Target, ribonuclease HI: MSKYIAYTDGGCQNTSVYGEGGSAYLIIHKREVVKTASKGFLYTTSNRMEMLAIISAVCSVPEGSDLIVYSDSKYAINVFSGIWKPKKNRDLIIKYNERVKTLSSVYFRWIKGHNGDKYNELVDSMCTNSINEIVQLHNLPNDRFKKVKVQLSFKFN

Starting binder, a 126-residue nanobody: QVQLVESGGGPVEAGGSLRLSCAASGRTSSIFDMAWFRQAPGKEREFLSVLWLNVGITSIADSVKGRFTMSRDPAKITVYLQMNGLKPEDTAVYYCAANRFNRYSDFRSPDGYNDWGQGTQVTVSS

A model of the two together, with the target as the first chain:
Amino acid sequence: MSKYIAYTDGGCQNTSVYGEGGSAYLIIHKREVVKTASKGFLYTTSNRMEMLAIISAVCSVPEGSDLIVYSDSKYAINVFSGIWKPKKNRDLIIKYNERVKTLSSVYFRWIKGHNGDKYNELVDSMCTNSINEIVQLHNLPNDRFKKVKVQLSFKFN
Amino acid sequence: QVQLVESGGGPVEAGGSLRLSCAASGRTSSIFDMAWFRQAPGKEREFLSVLWLNVGITSIADSVKGRFTMSRDPAKITVYLQMNGLKPEDTAVYYCAANRFNRYSDFRSPDGYNDWGQGTQVTVSS
Repeated sequence: MSKYIAYTDGGCQNTSVYGEGGSAYLIIHKREVVKTASKGFLYTTSNRMEMLAIISAVCSVPEGSDLIVYSDSKYAINVFSGIWKPKKNRDLIIKYNERVKTLSSVYFRWIKGHNGDKYNELVDSMCTNSINEIVQLHNLPNDRFKKVKVQLSFKFN
Repeated sequence: QVQLVESGGGPVEAGGSLRLSCAASGRTSSIFDMAWFRQAPGKEREFLSVLWLNVGITSIADSVKGRFTMSRDPAKITVYLQMNGLKPEDTAVYYCAANRFNRYSDFRSPDGYNDWGQGTQVTVSS
């Protein structure tokens, strides 16, 4: 009865100069969604948001639980599994390693994004909504996106 | 703004059934999820059920699981609460709520909802 399932999602508007992103998770216990959470951020990255979603899910279940985490981030899964050892995002790696010790087990399952899974669709929509909310909260301008330099991309003459 | 109107309440005998409806109007395209709460005299609002409109997922509170079911009309922004096996302790005002923004609070907390109906009374006699 200490078995939990998490669906997680994170994202960032990569072309925005404000780096608005969102991080979301939901927790399933005994076939019911028992918790949902999401939060928007500025000046972040997609990888950081994906990692934060997983950390937040680990933090949200009781000590000693067995947890299965669904994520569409190969990066976050490989980093937290110890397969990849990046120099960036080490603050989040440290936090995950501390918090995962409180659980009996954590298993990752990669899930293809936008695959029709309703829980993945829900957490994706929560993430998107949190990005929209942080944009509104800070009154970010519509013209905040980085411009593509045509001359750099396609040289004519 | 979203306006919510509950209906279907009233008196019912113990063991009986009722179906509550909540019709949403106004800026309904902005609704992310809808929920049912109830409030008995002298008590705080109690979470009963939530439905996420985009995916049709529901969650039911443990206290009423197996007796209450939430559903929606696929053609309208109308949600239902089917209540079976009613008991005198189910006597309360039942409220419909809608959330239009992402939550900083738990979906089981009343604080996470932007819009509320006026409520409909359910009275279960023994």

The site combined a strand, target E32 to K39, with a helical face running from K118 to E133. Numbering is sequential along each chain and follows no antibody scheme. Binder F32 in CDR1 and W52, N54, V55 and I57 in CDR2 gathered around target L122 and its neighbours. Binder S59, K65, F107 and R108 lined the strand, and N102 in CDR3 rested on target S130. All structures and binding outcomes here were computed, and none was checked by experiment.

## Variant 1

Flagging S59→H, F101→M and R103→K: predicted to bind far more loosely than the parent sequence. Binder S59 had hydrogen-bonded to target E32 and the V33 backbone, while F101 and R103 in CDR3 had only grazed the target. The variant could not be placed reliably, and no single swap could be blamed.

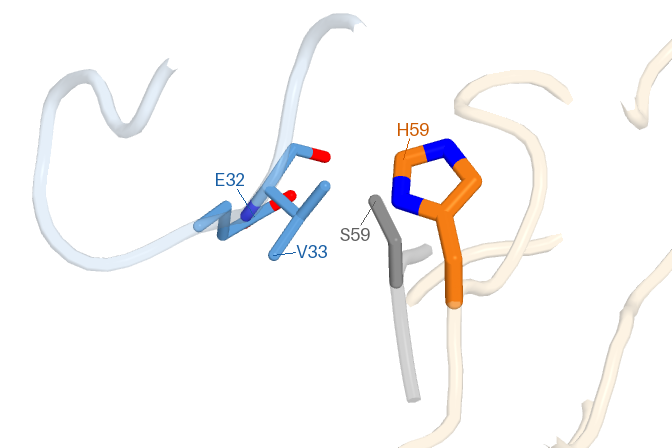
S59→H beside target E32 and V33, with the old side chain gray, the new one orange and target residues blue. Dashes in these pictures mark polar contacts in a single prediction; only those that persist from model to model count as bonds in the text.

## Variant 2

S59→G, computed call: far worse. Glycine removed the hydroxyl from this CDR2 position beside target E32 and V33, and no dependable pose emerged. Serine's hydrogen bonding probably helped anchor the binder to the strand, though glycine's extra flexibility may also have hurt.

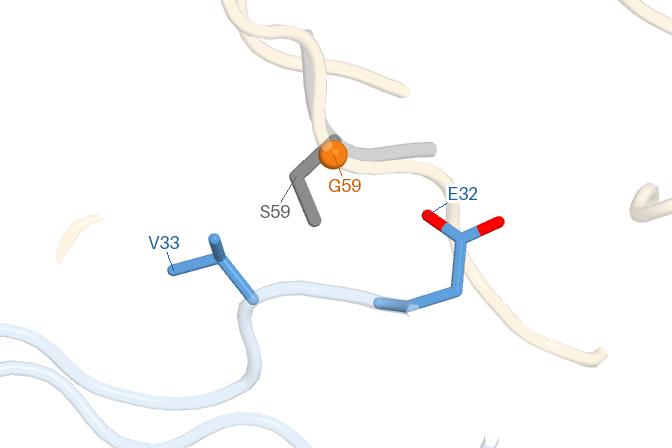
S59→G beside target E32 and V33.

## Variant 3

For the N99→I variant, the predicted strength of binding shrank. Neither residue at this CDR3 position held a lasting contact with the target. Elsewhere, binder R108 lost its hydrogen bond to the target V34 backbone, which hinted at a shifted loop without establishing the cause.

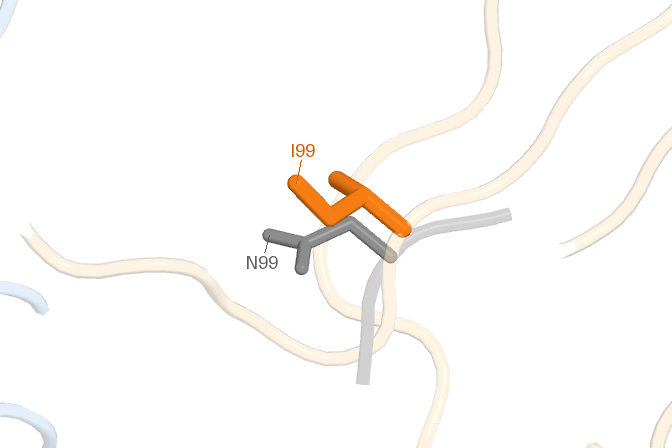
N99→I, with no target residue near enough to draw.

## Variant 4

As a result of S59→T, R103→E and R108→L, much of the modelled affinity was lost. Threonine kept a hydroxyl but added a methyl group where serine had met target E32 and V33. The other swaps reversed a charge near target S38 and replaced the arginine bonded to target V34. With no trustworthy pose, their contributions remained unresolved.

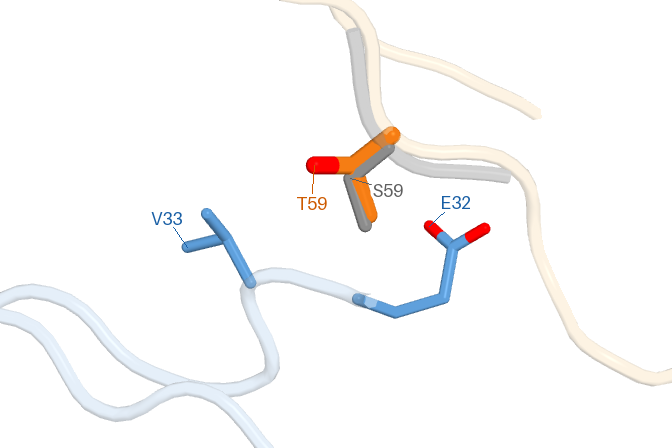
S59→T beside target E32 and V33, with the variant laid onto the parent's pose.

## Variant 5

Flagging R103→I: expected to bind much more loosely than the parent sequence. Arginine had brushed target S38, and isoleucine only brushed target E133. Such faint contacts did not explain the drop, although a β-branched side chain may have restricted the shape of CDR3.

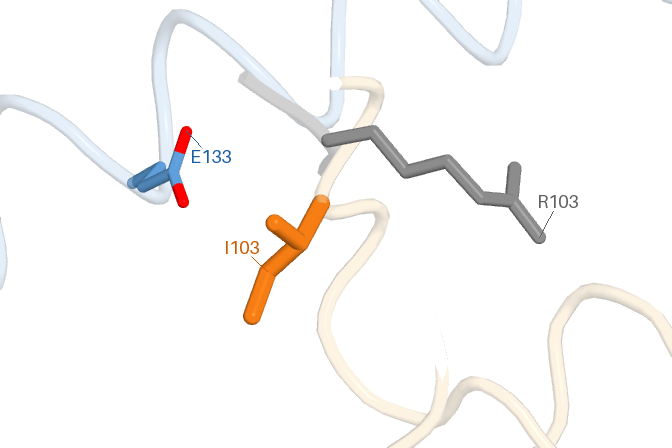
R103→I near target E133.

## Variant 6

V55→Y, S59→K and N102→L, computed call: far worse. Binder V55 had sat against target E121 and L122, and binder N102 against target S130. The swaps added bulk at 55, removed polarity at 102 and put a long, charged side chain in place of the hydrogen-bonding serine. Any of these could have accounted for the lack of a convincing pose.

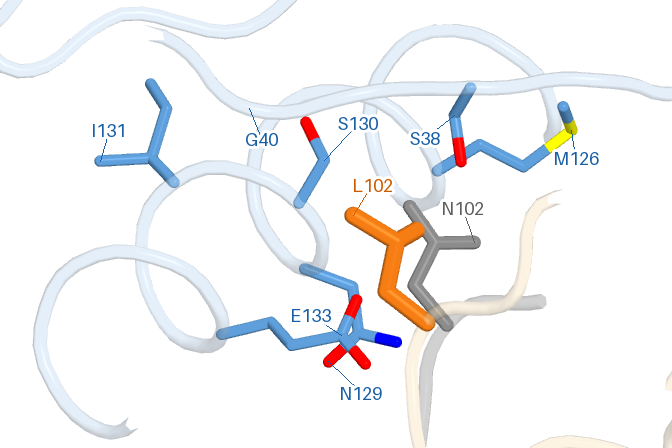
N102→L near target M126, N129, S130 and E133, with the variant laid onto the parent's pose.

## Variant 7

For the variant with S59→N, Y104→M and F107→Y, predicted binding weakened sharply. Binder F107 had lain along target V33 to T36, whereas Y104 had only skimmed target K39 and E133. No reliable complex formed in the model, plausibly because the strand contacts at 59 and 107 were disturbed together.

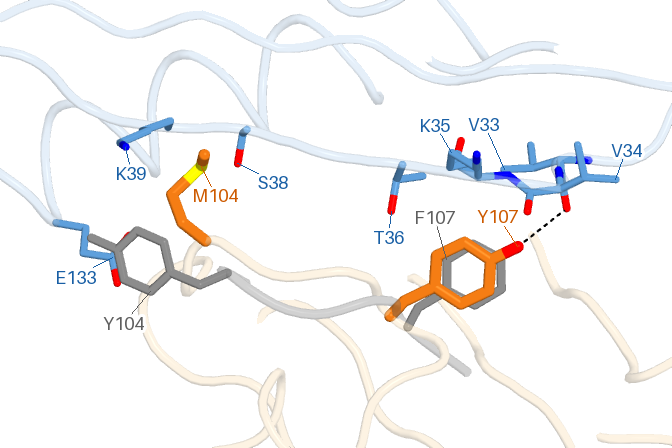
F107→Y and Y104→M with target V33 to T36, S38, K39 and E133.

## Variant 8

As a result of F107→Y alone, modelled affinity fell steeply. One added hydroxyl was enough to leave the pose uncertain. Phenylalanine probably fitted against target V33, V34, K35 and T36 with no room, or no hydrogen-bond partner, for a polar tip.

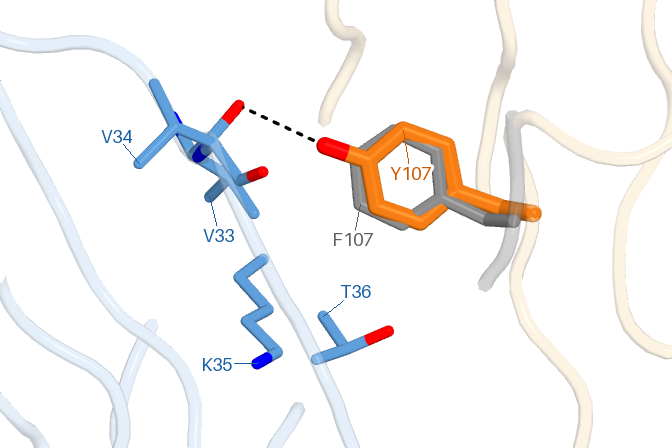
F107→Y against target V33, V34, K35 and T36.

## Variant 9

Flagging N102→G: predicted to be about level with the parent sequence. Glycine gave up the packing on target S130 for glancing contact with target S38, N129 and E133. Binder S59 gained packing on target V33, while binder R108 lost its bond to target V34. The asparagine seemed dispensable, but the starting design remained the parent.

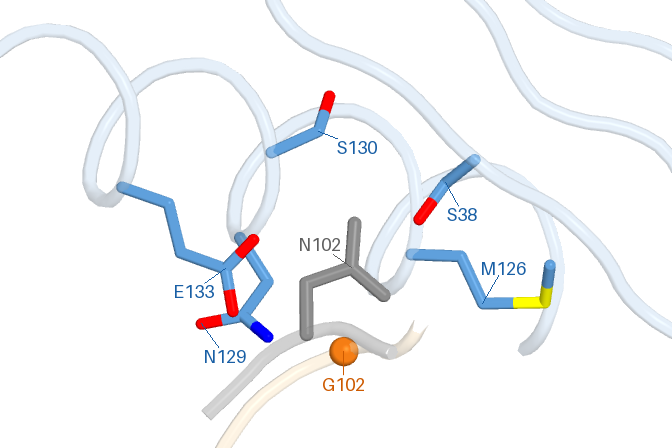
N102→G among target S38, M126, N129, S130 and E133.

## Variant 10

N102→K, Y104→E and S105→T, computed call: better. Binder position 102 traded packing on target S130 for a light touch on E133. Position 104 went from skimming target K39 and E133 to skimming S38 and K39, and 105 had no lasting contact either way. Binder R108 lost its bond to target V34.

Lysine near target E133 and glutamate near target K39 suggested a better match of charges, but the contacts were faint and no swap was isolated. All three were carried into the new parent sequence.

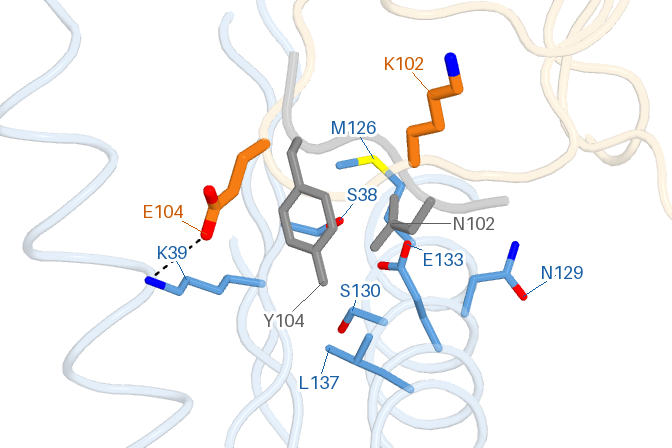
N102→K and Y104→E near target S38, K39, S130 and E133.

## Variant 11

For the K102→Y variant, the expected strength of binding shrank. Lysine had only grazed target E133. Tyrosine hydrogen-bonded to target T36 and the T36 and A37 backbone, bonded through its own backbone to target N129, and packed between strand and helix. These richer contacts did not explain the decline, which may have reflected the cost of accommodating a large ring.

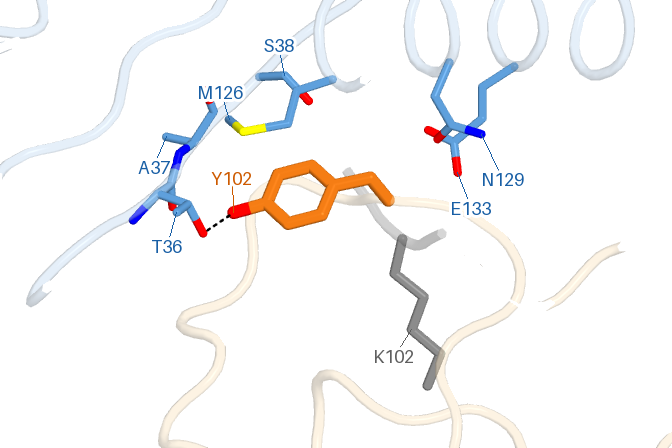
K102→Y among target T36, A37, S38, M126, N129 and E133, with the old binder laid onto the new pose.

## Variant 12

As a result of F32→R, S59→H and R108→P, a great deal of predicted affinity was lost. Binder F32 had covered target L122, S125 and M126, S59 had bonded to and leaned on target V33, and R108 had brushed target V33 and V34. The variant gave no credible pose. Replacing S59 was again a suspect, but so was proline's restraint on the backbone.

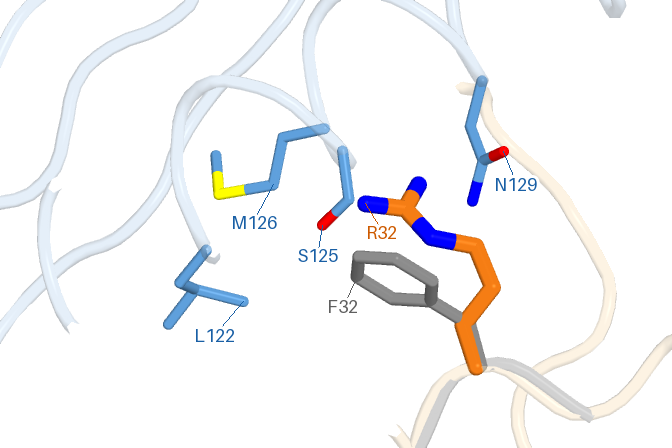
F32→R near target L122, S125, M126 and N129, with the variant laid onto the parent's pose.

## Variant 13

Flagging F32→R alone: in the model, probably indistinguishable from the parent sequence. Arginine rested on target N129 in place of L122, S125 and M126. Binder K102 reached target Q136, and binder E104 gained a hydrogen bond to target T36 and packing on A37, perhaps compensating. The swap was not kept, but it suggested that the previous collapse involved the changes at 59 or 108.

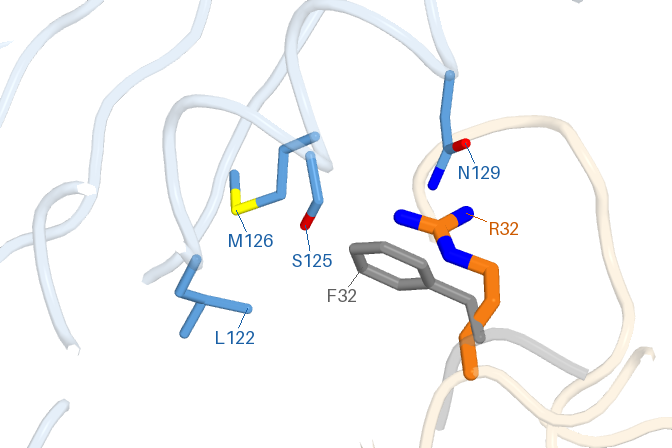
F32→R beside target L122, S125, M126 and N129.

## Variant 14

S59→V, F101→N and R108→M, computed call: far worse. Valine still packed against target V33 but lacked serine's hydrogen bond to its backbone. Asparagine only grazed target N129 and E133, where F101 had packed, and position 108 stayed marginal. Binder W52 and K65 also lost their packing on target V33 and E32, respectively. The hold on the strand appeared to loosen, though the swaps could not be separated.

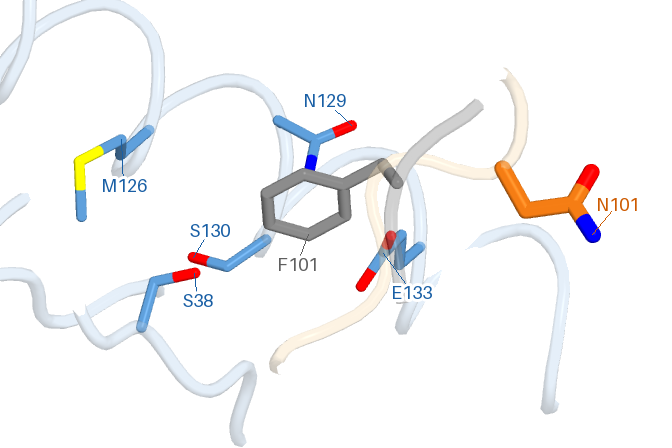
F101→N near target S38, M126, N129, S130 and E133.

## Variant 15

For the F101→R variant, the predicted strength of binding persisted. Phenylalanine had leaned on target N129 and E133, whereas arginine found no stable partner. Binder E104 gained packing on target A37, and binder F32 lost it on target S125. The ring at 101 therefore seemed optional, and the parent sequence stayed unchanged.

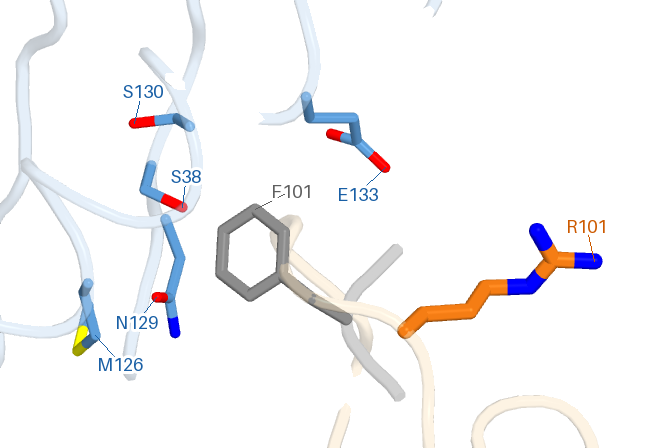
F101→R near target S38, M126, N129, S130 and E133.

## Variant 16

As a result of R103→G, modelled affinity toward the target was gained. Arginine had only brushed target S38 and E133, while glycine formed a backbone-to-backbone hydrogen bond with S38. Binder F101 also gained packing on target M126. Isoleucine had removed the same charge and fared badly in the earlier parent, so glycine's small size and backbone freedom were the likelier reasons. The swap was kept.

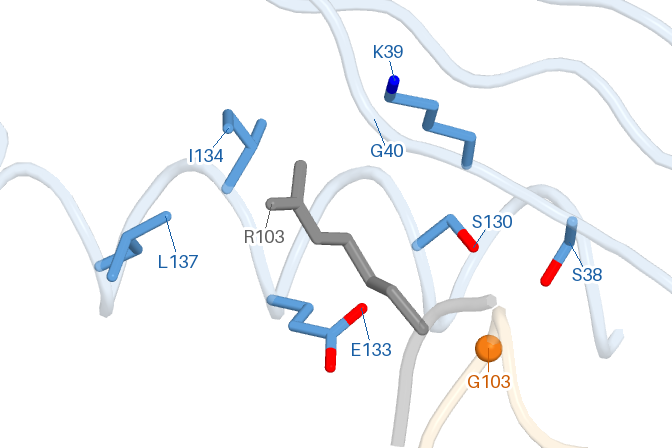
R103→G near target S38, K39, G40 and E133.

## Final design

Variant 16 was the best overall, predicted to bind better than the start, and carried N102→K, R103→G, Y104→E and S105→T.

Final sequence: QVQLVESGGGPVEAGGSLRLSCAASGRTSSIFDMAWFRQAPGKEREFLSVLWLNVGITSIADSVKGRFTMSRDPAKITVYLQMNGLKPEDTAVYYCAANRFKGETDFRSPDGYNDWGQGTQVTVSS

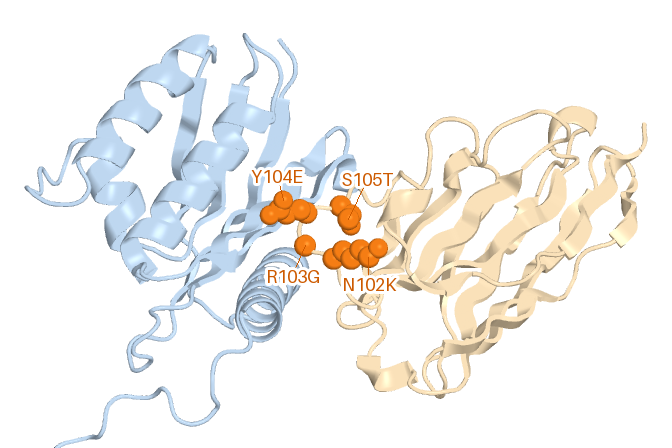
The final complex, with the target pale blue, the binder pale orange and side chains that differ from the start as orange spheres.

The predictions favored a binder that fitted closely along the target strand. That meant a small hydrogen-bonding serine at binder 59 beside target V33, phenylalanine at 107 along target V33 to T36, and glycine at 103 pairing with the target S38 backbone. In the final model, binder K65 and E104 flanked this stretch with salt bridges to target E32 and K39, and the backbone of binder I60 also bonded to target E32.

On the helix, hydrophobic binder W52, V55 and I57 surrounded target L122, and binder N54 bonded to target S125, although none was varied alone. Binder F32 and F101 also packed on this face, but each tolerated arginine.

The predictions argued against tyrosine at 107 or 102 and isoleucine at 99 or 103. Every variant that replaced S59 fared far worse, though only glycine was tried alone. Improvement came from CDR3 positions 102 to 105, where the models appeared to favor complementary charges and a close backbone approach over added bulk.